Client: The target is a sporadic carbohydrate cluster protein of the TIGR04323 family, from Rhodospirillales. Its sequence is: MSCQQVLRNKQVSNAKGYIGYNGARPMITGRAPQHIQNLVIRDYCRKRTLAFKLSASEYAMPHCYMMLDKLLDEIASHDGIVMYSMFMLPSRRQRRRDIYTRILAAGASLHAAVEDLSLSCGQDVERWEDILSVHTLTLNNHLPDALQRKHRDGPG

The starting design is a 93-residue minibinder: PSRSTILFLDAVNYFPSILKELRAMIFDIPRGGSPALAREVRKKIRKLRKAKRMIHKFFNSEGKLRAEEEKAEEMEDRADRLIAALKRLLKRM

Predicted complex (target, then binder):
């Protein structure tokens, strides 16, 4: 399934449209009030000529993706999902891959408004995963506790 | 400190600077390529390869502590994974 087929022109009448996805949890990109997140999502849709329908808000509980799962269950009735940020995706790689698979199997697309990215094919999945991977791999470089007692920081 | 500990500390002190530089450019990578961005990504790959050479000098040394070896193995794995991801991102620039 090619990226071109996902981006094909939509019929003007009866267009399925895009659902925004925002959340209250702090993100590694920072925290924004939900109304600001929706402004960013709508601006993304306007710039890309995507038909915005409405936004869904994820619950604030840690590791909760109940609203995202609901949107994925209904994905055949939408053209895609526009997330505020790609860093709202689950931290586990396999769970993210399941999300991409459900979206692509329905012929839909996934978007990240802050990052100005789209995902409509397998090549996009690999690109998104490489970006997320670089971020994860650069987060921490602290010594194990046992080494911290034996080794000084710096050149010595 | 022992020779192995000196080599270990050299790598541990060099590696974080690369990670900091990558974090500073991470939001530029999603927006796609320019020749300047591609050059910076290639530069980071070269720095990661240098870090790997420092880690390999440690691995070849005598008297390594197990905790040092475990951290060095983790750093090498991160460098390998970063290089692979950055090379794939370059192809799409």
């Amino acid at each position: 399934m090619s990226c071109q087929q996902v981006l094909r022109n939509k019929q003007v009448s009866n267009a399925k449209g895009y659902i925004g996805y925002n959340g209250a949890r702090p993100m590694i990109t920072g925290r924004a009030p939900q109304h600001i997140q929706n402004l960013v999502i709508r601006d993304y849709c306007r710039k890309r000529t995507l038909a915005f329908k409405l936004s869904a808000s994820e619950y604030a509980m840690p590791h909760c993706y109940m609203m995202l799962d609901k949107l994925l269950d209904e994905i055949a009735s939408h053209d895609g999902i526009v997330m505020y940020s790609m860093f709202m995706l689950p931290s586990r790689r396999q769970r993210r891959r399941d999300i991409y698979t459900r979206i692509l199997a329905a012929g839909a697309s996934l978007h990240a408004a802050v990052e100005d990215l789209s995902l409509s094919c397998g090549q996009d999945v690999e690109r998104w995963e490489d970006i997320l991977s670089v971020h994860t791999l650069t987060l921490n470089n602290h010594l194990p506790d046992a080494l911290q007692r034996k080794h000084r920081d710096g050149p010595g | 400190p022992s020779r192995s500990t000196i080599l270990f500390l050299d790598a541990v002190n060099y590696f974080p600077s690369i990670l900091k530089e990558l974090r500073a450019m991470i939001f530029d990578i999603p927006r796609g390529g320019s020749p300047a961005l591609a050059r910076e990504v290639r530069k980071k790959i070269r720095k990661l390869r240098k870090a790997k050479r420092m880690i390999h000098k440690f691995f070849n040394s005598e008297g390594k502590l197990r905790a040092e070896e475990e951290k060095a193995e983790e750093m090498e794995d991160r460098a390998d994974r970063l290089i692979a991801a950055l090379k794939r991102l370059l192809k799409r620039m």

What is the site like?

Consultant: It is largely helical, running from target Gln123 through a loop to His151, with a neighbouring patch around target Phe87 and Glu115. The binder faces it with helices 1 and 3. All structures and binding effects here are computed predictions, and none comes from a laboratory measurement.

Client: Taking the start as the working design, does binding go down after L19S and R88Y?

Consultant: Yes, predicted binding falls sharply. Binder Leu19, on helix 1, rests against target Thr138 and Asn141, while Arg88, on helix 3, forms a salt bridge with target Asp130. Serine offers less nonpolar surface and tyrosine has no positive charge, so either could be costly. The variant cannot be placed reliably, leaving its new contacts unknown.

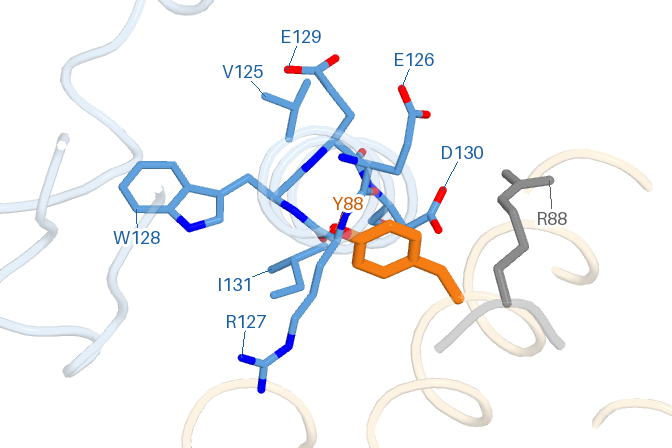
R88Y near target Arg127 and Asp130, with the variant laid onto the earlier pose, the old side chain gray, the new one orange and target residues blue. Dashes in these pictures mark polar contacts in a single prediction; the description keeps to bonds found in a majority of the models.

Client: Is the A85V variant worth pursuing?

Consultant: Not for binding, which is predicted to stay about level. On binder helix 3, alanine and valine both lean against target Asp130. Elsewhere, binder Ile26 gains target Phe87 and binder Arg92 loses its salt bridge to Asp130, among other shifts. Ala85 stays.

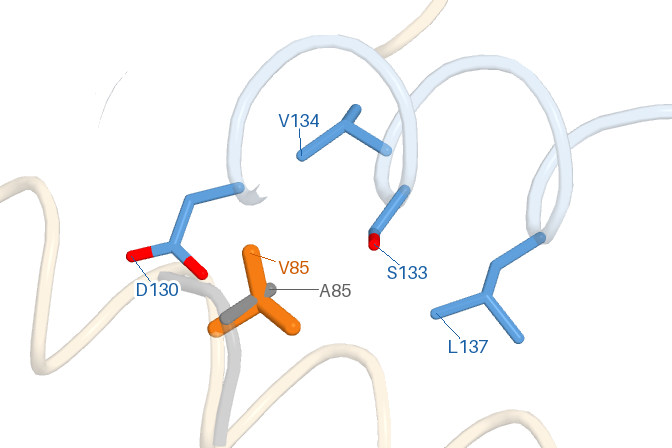
A85V beside target Asp130, Ser133, Val134 and Leu137.

Client: Can L22Y out-bind the working design?

Consultant: No, it is predicted to fall far short. Leu22 on binder helix 1 touches target Thr138, and so does tyrosine, so the contacts do not explain the loss. A rigid aromatic ring may fit this space less well than leucine.

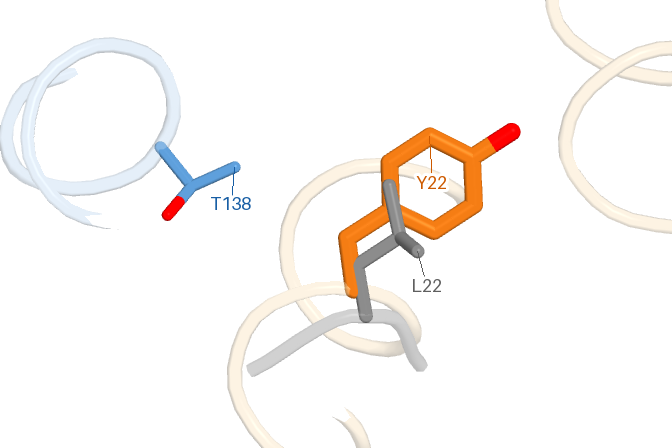
L22Y beside target Thr138.

Client: Does binding drop with P30Q and R88Y?

Consultant: Yes, modelled binding drops steeply. Pro30, on binder helix 1, lies against target Leu117 and Ile131, and its backbone hydrogen-bonds to target Arg127. Glutamine would bring a polar group to that nonpolar patch, while R88Y again removes the charge facing target Asp130. No dependable pose emerges, and neither substitution can be blamed alone.

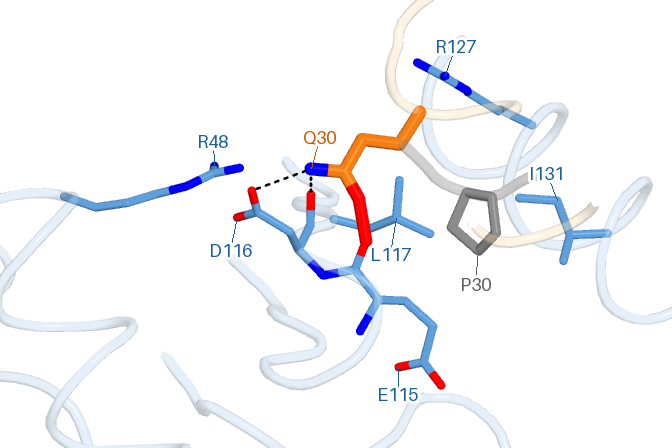
P30Q among target Glu115, Leu117, Arg127 and Ile131.

Client: Is F27V with E68L worth pursuing?

Consultant: Not for binding, as the prediction hardly moves. Phe27 on binder helix 1 meets target Phe87, which valine only grazes. On helix 3, Glu68 hydrogen-bonds to target His151, whereas leucine settles against target Pro144 and Leu147. New nonpolar contacts may offset the losses, but neither substitution is kept.

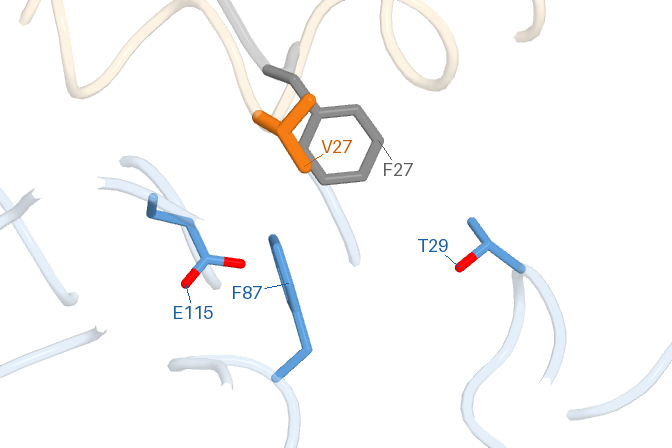
F27V near target Thr29, Phe87 and Glu115.

Client: Can F8I with L89K beat the working design?

Consultant: No, its computed binding is far weaker. Phe8 on binder helix 1 nestles against target Leu143 and Leu147, and Leu89 on helix 3 lies along target Arg127 and Asp130. Isoleucine has less reach than phenylalanine, and lysine would put a positive charge near Arg127. Either might matter, but the variant's placement is too uncertain to tell.

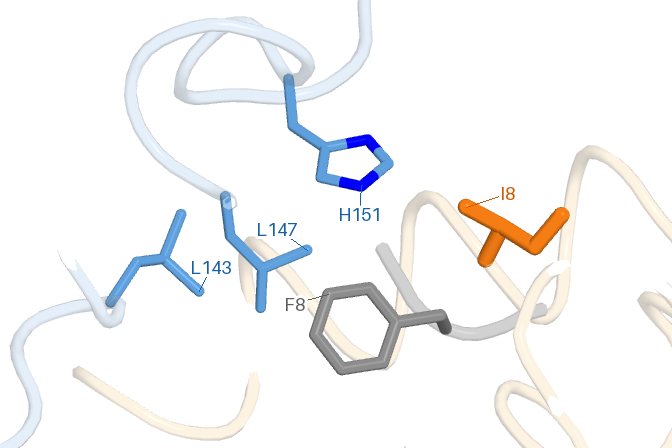
F8I overlaid on the earlier pose, with target Leu143, Leu147 and His151.

Client: After I29Q and P30L, does binding go down?

Consultant: No, it is predicted to stay roughly level. Binder position 29, on helix 1, has no lasting contact with the target as either residue. Leu30 touches target Glu115 but gives up proline's contacts with Leu117, Ile131 and Arg127. The contacts do not show why that trade costs so little. The working design is unchanged.

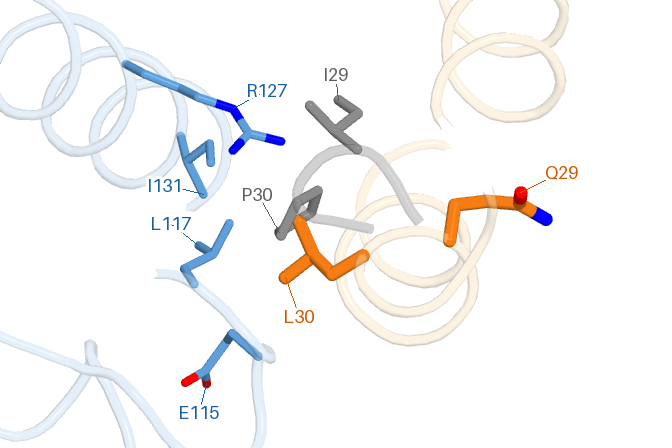
P30L and I29Q with target Glu115, Leu117, Arg127 and Ile131.

Client: Is K71H with R78L worth taking further?

Consultant: No, it is expected to bind worse. From binder helix 3, Lys71 and Arg78 both hydrogen-bond to target Asn141. The lysine also bonds to the target backbone at His142, and the arginine at Leu137 and Asn140. In the variant, binder His71 merely touches target Leu143 and Pro144, and binder Leu78 touches target Leu137. Losing long hydrogen-bond donors probably hurts, though their separate shares are unknown.

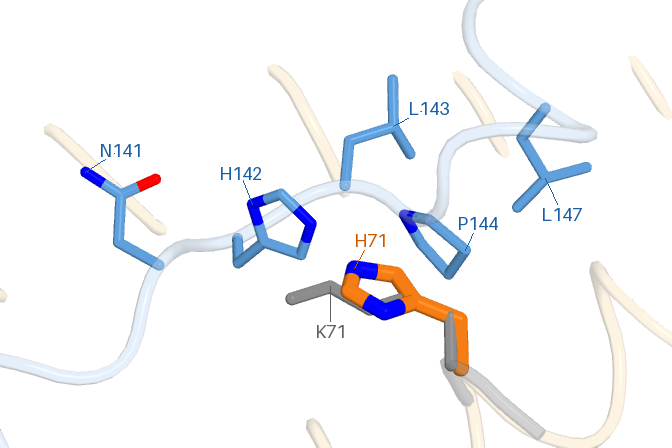
K71H beside target Asn141, His142, Leu143 and Pro144.

Client: Can P30A out-bind the working design?

Consultant: Yes, in the prediction it can, and it becomes the working design. Binder Ala30 keeps proline's contact with target Ile131 and adds Glu115, while those with Leu117 and Arg127 lapse. Binder Arg31 also comes against Glu115, and binder Arg92 switches its salt bridge from target Asp130 to Asp124. Alanine is small and suits a helix, so it may let this end of helix 1 settle more comfortably.

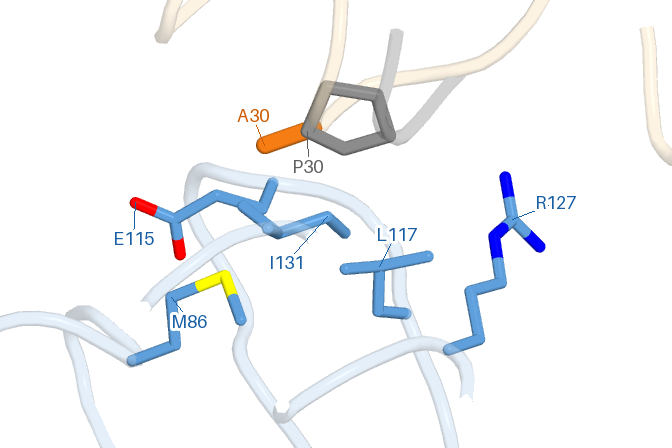
P30A among target Met86, Glu115, Leu117, Arg127 and Ile131.

Client: With Ala30 in place, does binding fall after L82N and L89Q?

Consultant: Yes, the predicted fall is large. On binder helix 3, Leu82 covers target Val134, Leu137 and Thr138, and Leu89 now meets target Asp130 and Ile131. The variant has no trustworthy pose. Polar amides are plausibly poor replacements for leucines along this largely nonpolar face of the target helix.

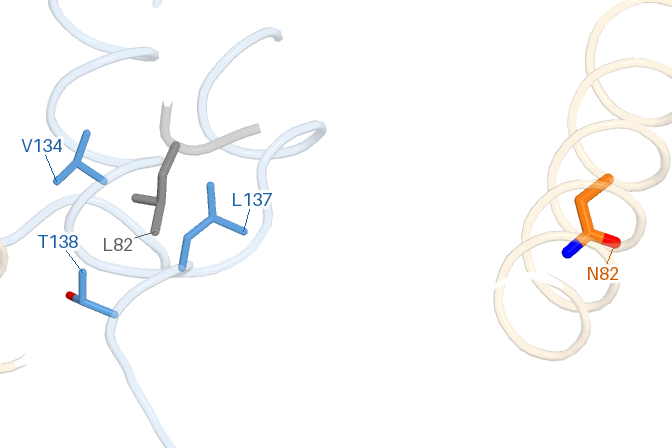
L82N overlaid on the earlier pose, with target Val134, Leu137 and Thr138.

Client: Is L19I with A85F worth pursuing?

Consultant: No, it is modelled to bind much worse. Binder Ile19 touches target Thr138 as leucine does, and binder Phe85 reaches target Val134 as well as Asp130. However, the binder shifts: its Phe27 loses target Thr29 and Val114, and its Ala30 loses target Glu115. The bulky ring may act as a wedge, though L19I could also contribute.

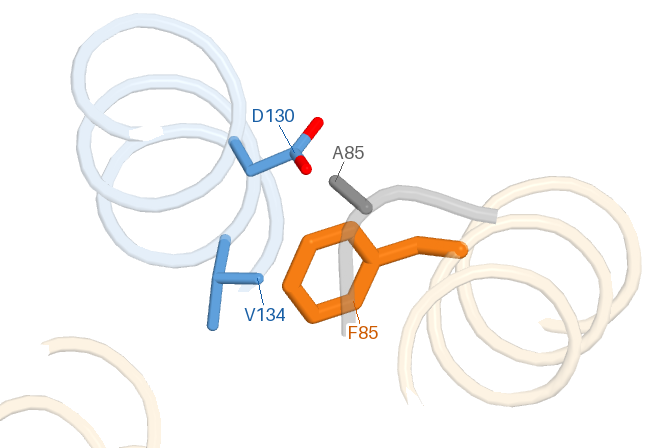
A85F beside target Asp130 and Val134.

Client: Can A30V with G32T bind more tightly than the working design?

Consultant: No, it falls short in the prediction. Binder Val30 retains target Glu115 and Ile131, adding Leu117 and a backbone hydrogen bond to Arg127. In the adjoining binder loop, Gly32 just brushes target Arg127, while threonine finds no steady partner. Binder Phe27 and Arg31 lose contacts with target Val114 and Glu115, respectively. Either valine's branching or the loss of glycine's flexibility could unsettle this region.

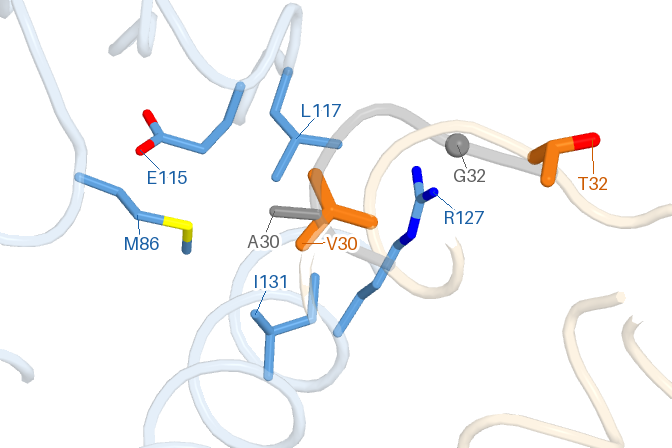
A30V and G32T near target Glu115, Leu117, Arg127 and Ile131.

Client: Does binding go down with L86R and L89D?

Consultant: Yes, computed binding goes down a long way. On binder helix 3, Leu86 sits against target Val134, and Leu89 against target Asp130 and Ile131. No reliable arrangement is found for the variant. Burying charges against nonpolar side chains is probably costly, and the new aspartate may also repel Asp130.

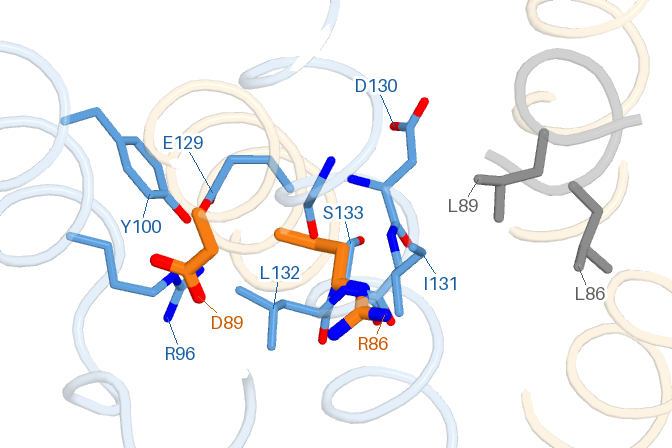
L89D and L86R overlaid on the earlier pose, with target Asp130, Ile131 and Ser133.

Client: Is R78K worth pursuing?

Consultant: Not for binding, which is expected to be about the same. Binder Arg78 lies on target Leu137 and hydrogen-bonds to the backbone of Leu137 and Leu139, while lysine bonds to that of target Asn140. This suggests that either long, positive donor can serve the exposed carbonyls there. Arg78 stays.

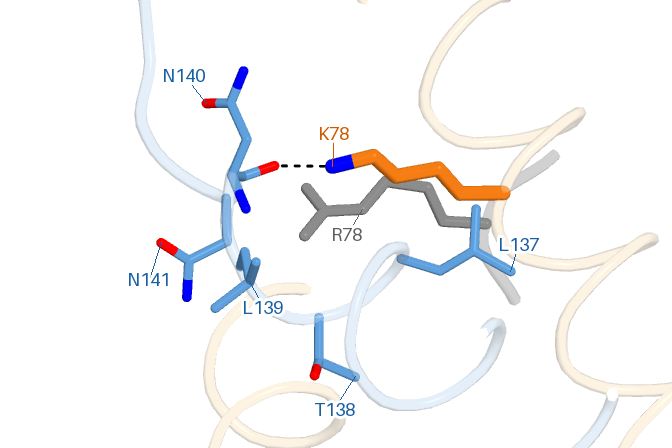
R78K beside target Leu137, Leu139 and Asn140.

Client: Can A85I with L89D out-bind the working design?

Consultant: No, its predicted binding is weaker. Binder Ile85 adds target Val134 to alanine's contact with Asp130. Binder Asp89, however, loses leucine's packing against target Asp130 and Ile131, and puts a negative charge close to Asp130. Repulsion is a likely cost, though this pair does not isolate it.

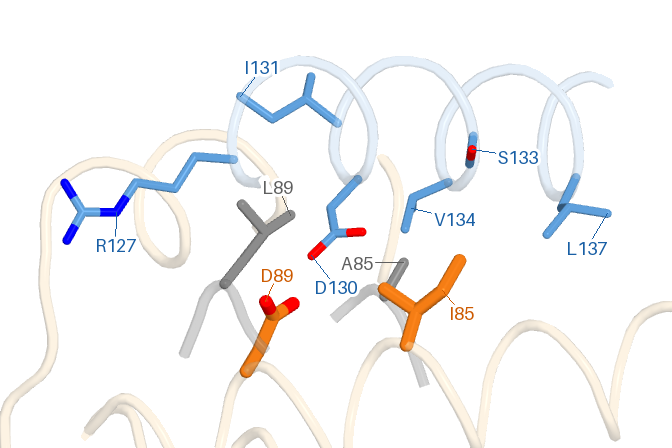
A85I and L89D near target Asp130, Ile131 and Val134.

Client: After L22F, does binding decline?

Consultant: Yes, it is predicted to decline. Binder Leu22 rests on target Thr138, which phenylalanine scarcely contacts despite its size. Both rings tried here fare worse than leucine, suggesting a mismatch of shape, and tyrosine's hydroxyl may add to the penalty.

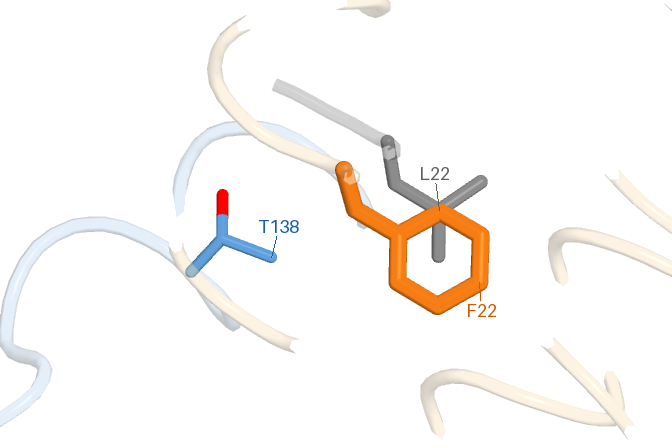
L22F beside target Thr138.

Client: Is V12F with R92Y worth pursuing?

Consultant: Yes, it is predicted to bind better, and both substitutions join the working design. Val12 on binder helix 1 has no consistent target contact in the Ala30 design, whereas phenylalanine reaches target Asn141, His142 and Leu143. On helix 3, Arg92 forms a salt bridge with target Asp124 but lies close to the positive target Arg127. Tyrosine gives up that bridge, stays against Arg127 and hydrogen-bonds to target Gln123. The gain may come from filling a gap, relieving repulsion or both.

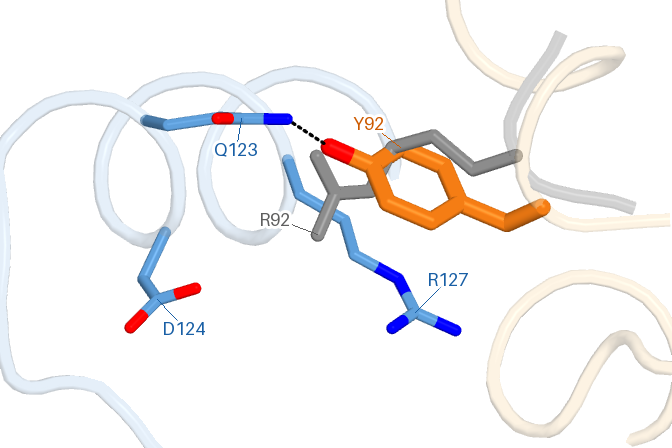
R92Y beside target Gln123, Asp124 and Arg127.

Client: Can A85H out-bind this working design?

Consultant: No, the prediction is roughly a tie, so alanine stays. Binder His85 keeps the contact with target Asp130, hydrogen-bonds to it and touches target Ser133. The new bond may only repay the cost of taking those polar groups out of water.

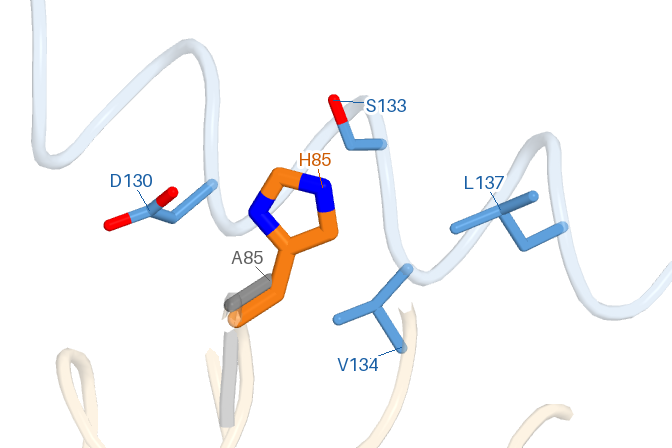
A85H beside target Asp130, Ser133, Val134 and Leu137.

Client: Which design is best overall?

Consultant: The one carrying V12F, P30A and R92Y. It is predicted to bind far better than the start, with a confidently modelled interface. Its sequence is: PSRSTILFLDAFNYFPSILKELRAMIFDIARGGSPALAREVRKKIRKLRKAKRMIHKFFNSEGKLRAEEEKAEEMEDRADRLIAALKRLLKYM

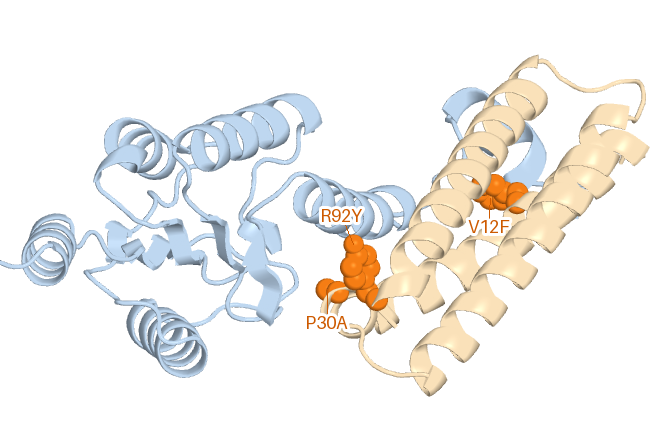
The whole final complex, with the target pale blue, the binder pale orange and side chains that differ from the start as orange spheres.

Client: What does this target want from a binder?

Consultant: The predictions favor nonpolar cover for target Ile131, Val134, Leu137 and Thr138, supplied by binder Ile26 and leucines 19, 22, 82, 86 and 89. Around that core, they favor long, positive donors at binder positions 71 and 78 for target Asn141 and the nearby backbone, and probably binder Arg88 opposite target Asp130.

They also favor a small alanine at binder position 30 and, as a pair, binder Phe12 against the target loop and binder Tyr92 beside target Arg127. They argue against aromatic rings at binder position 22 and, judging from paired substitutions, against polar or charged replacements for the core leucines. No larger side chain tried at binder position 85 brings a predicted gain, even when it adds contacts.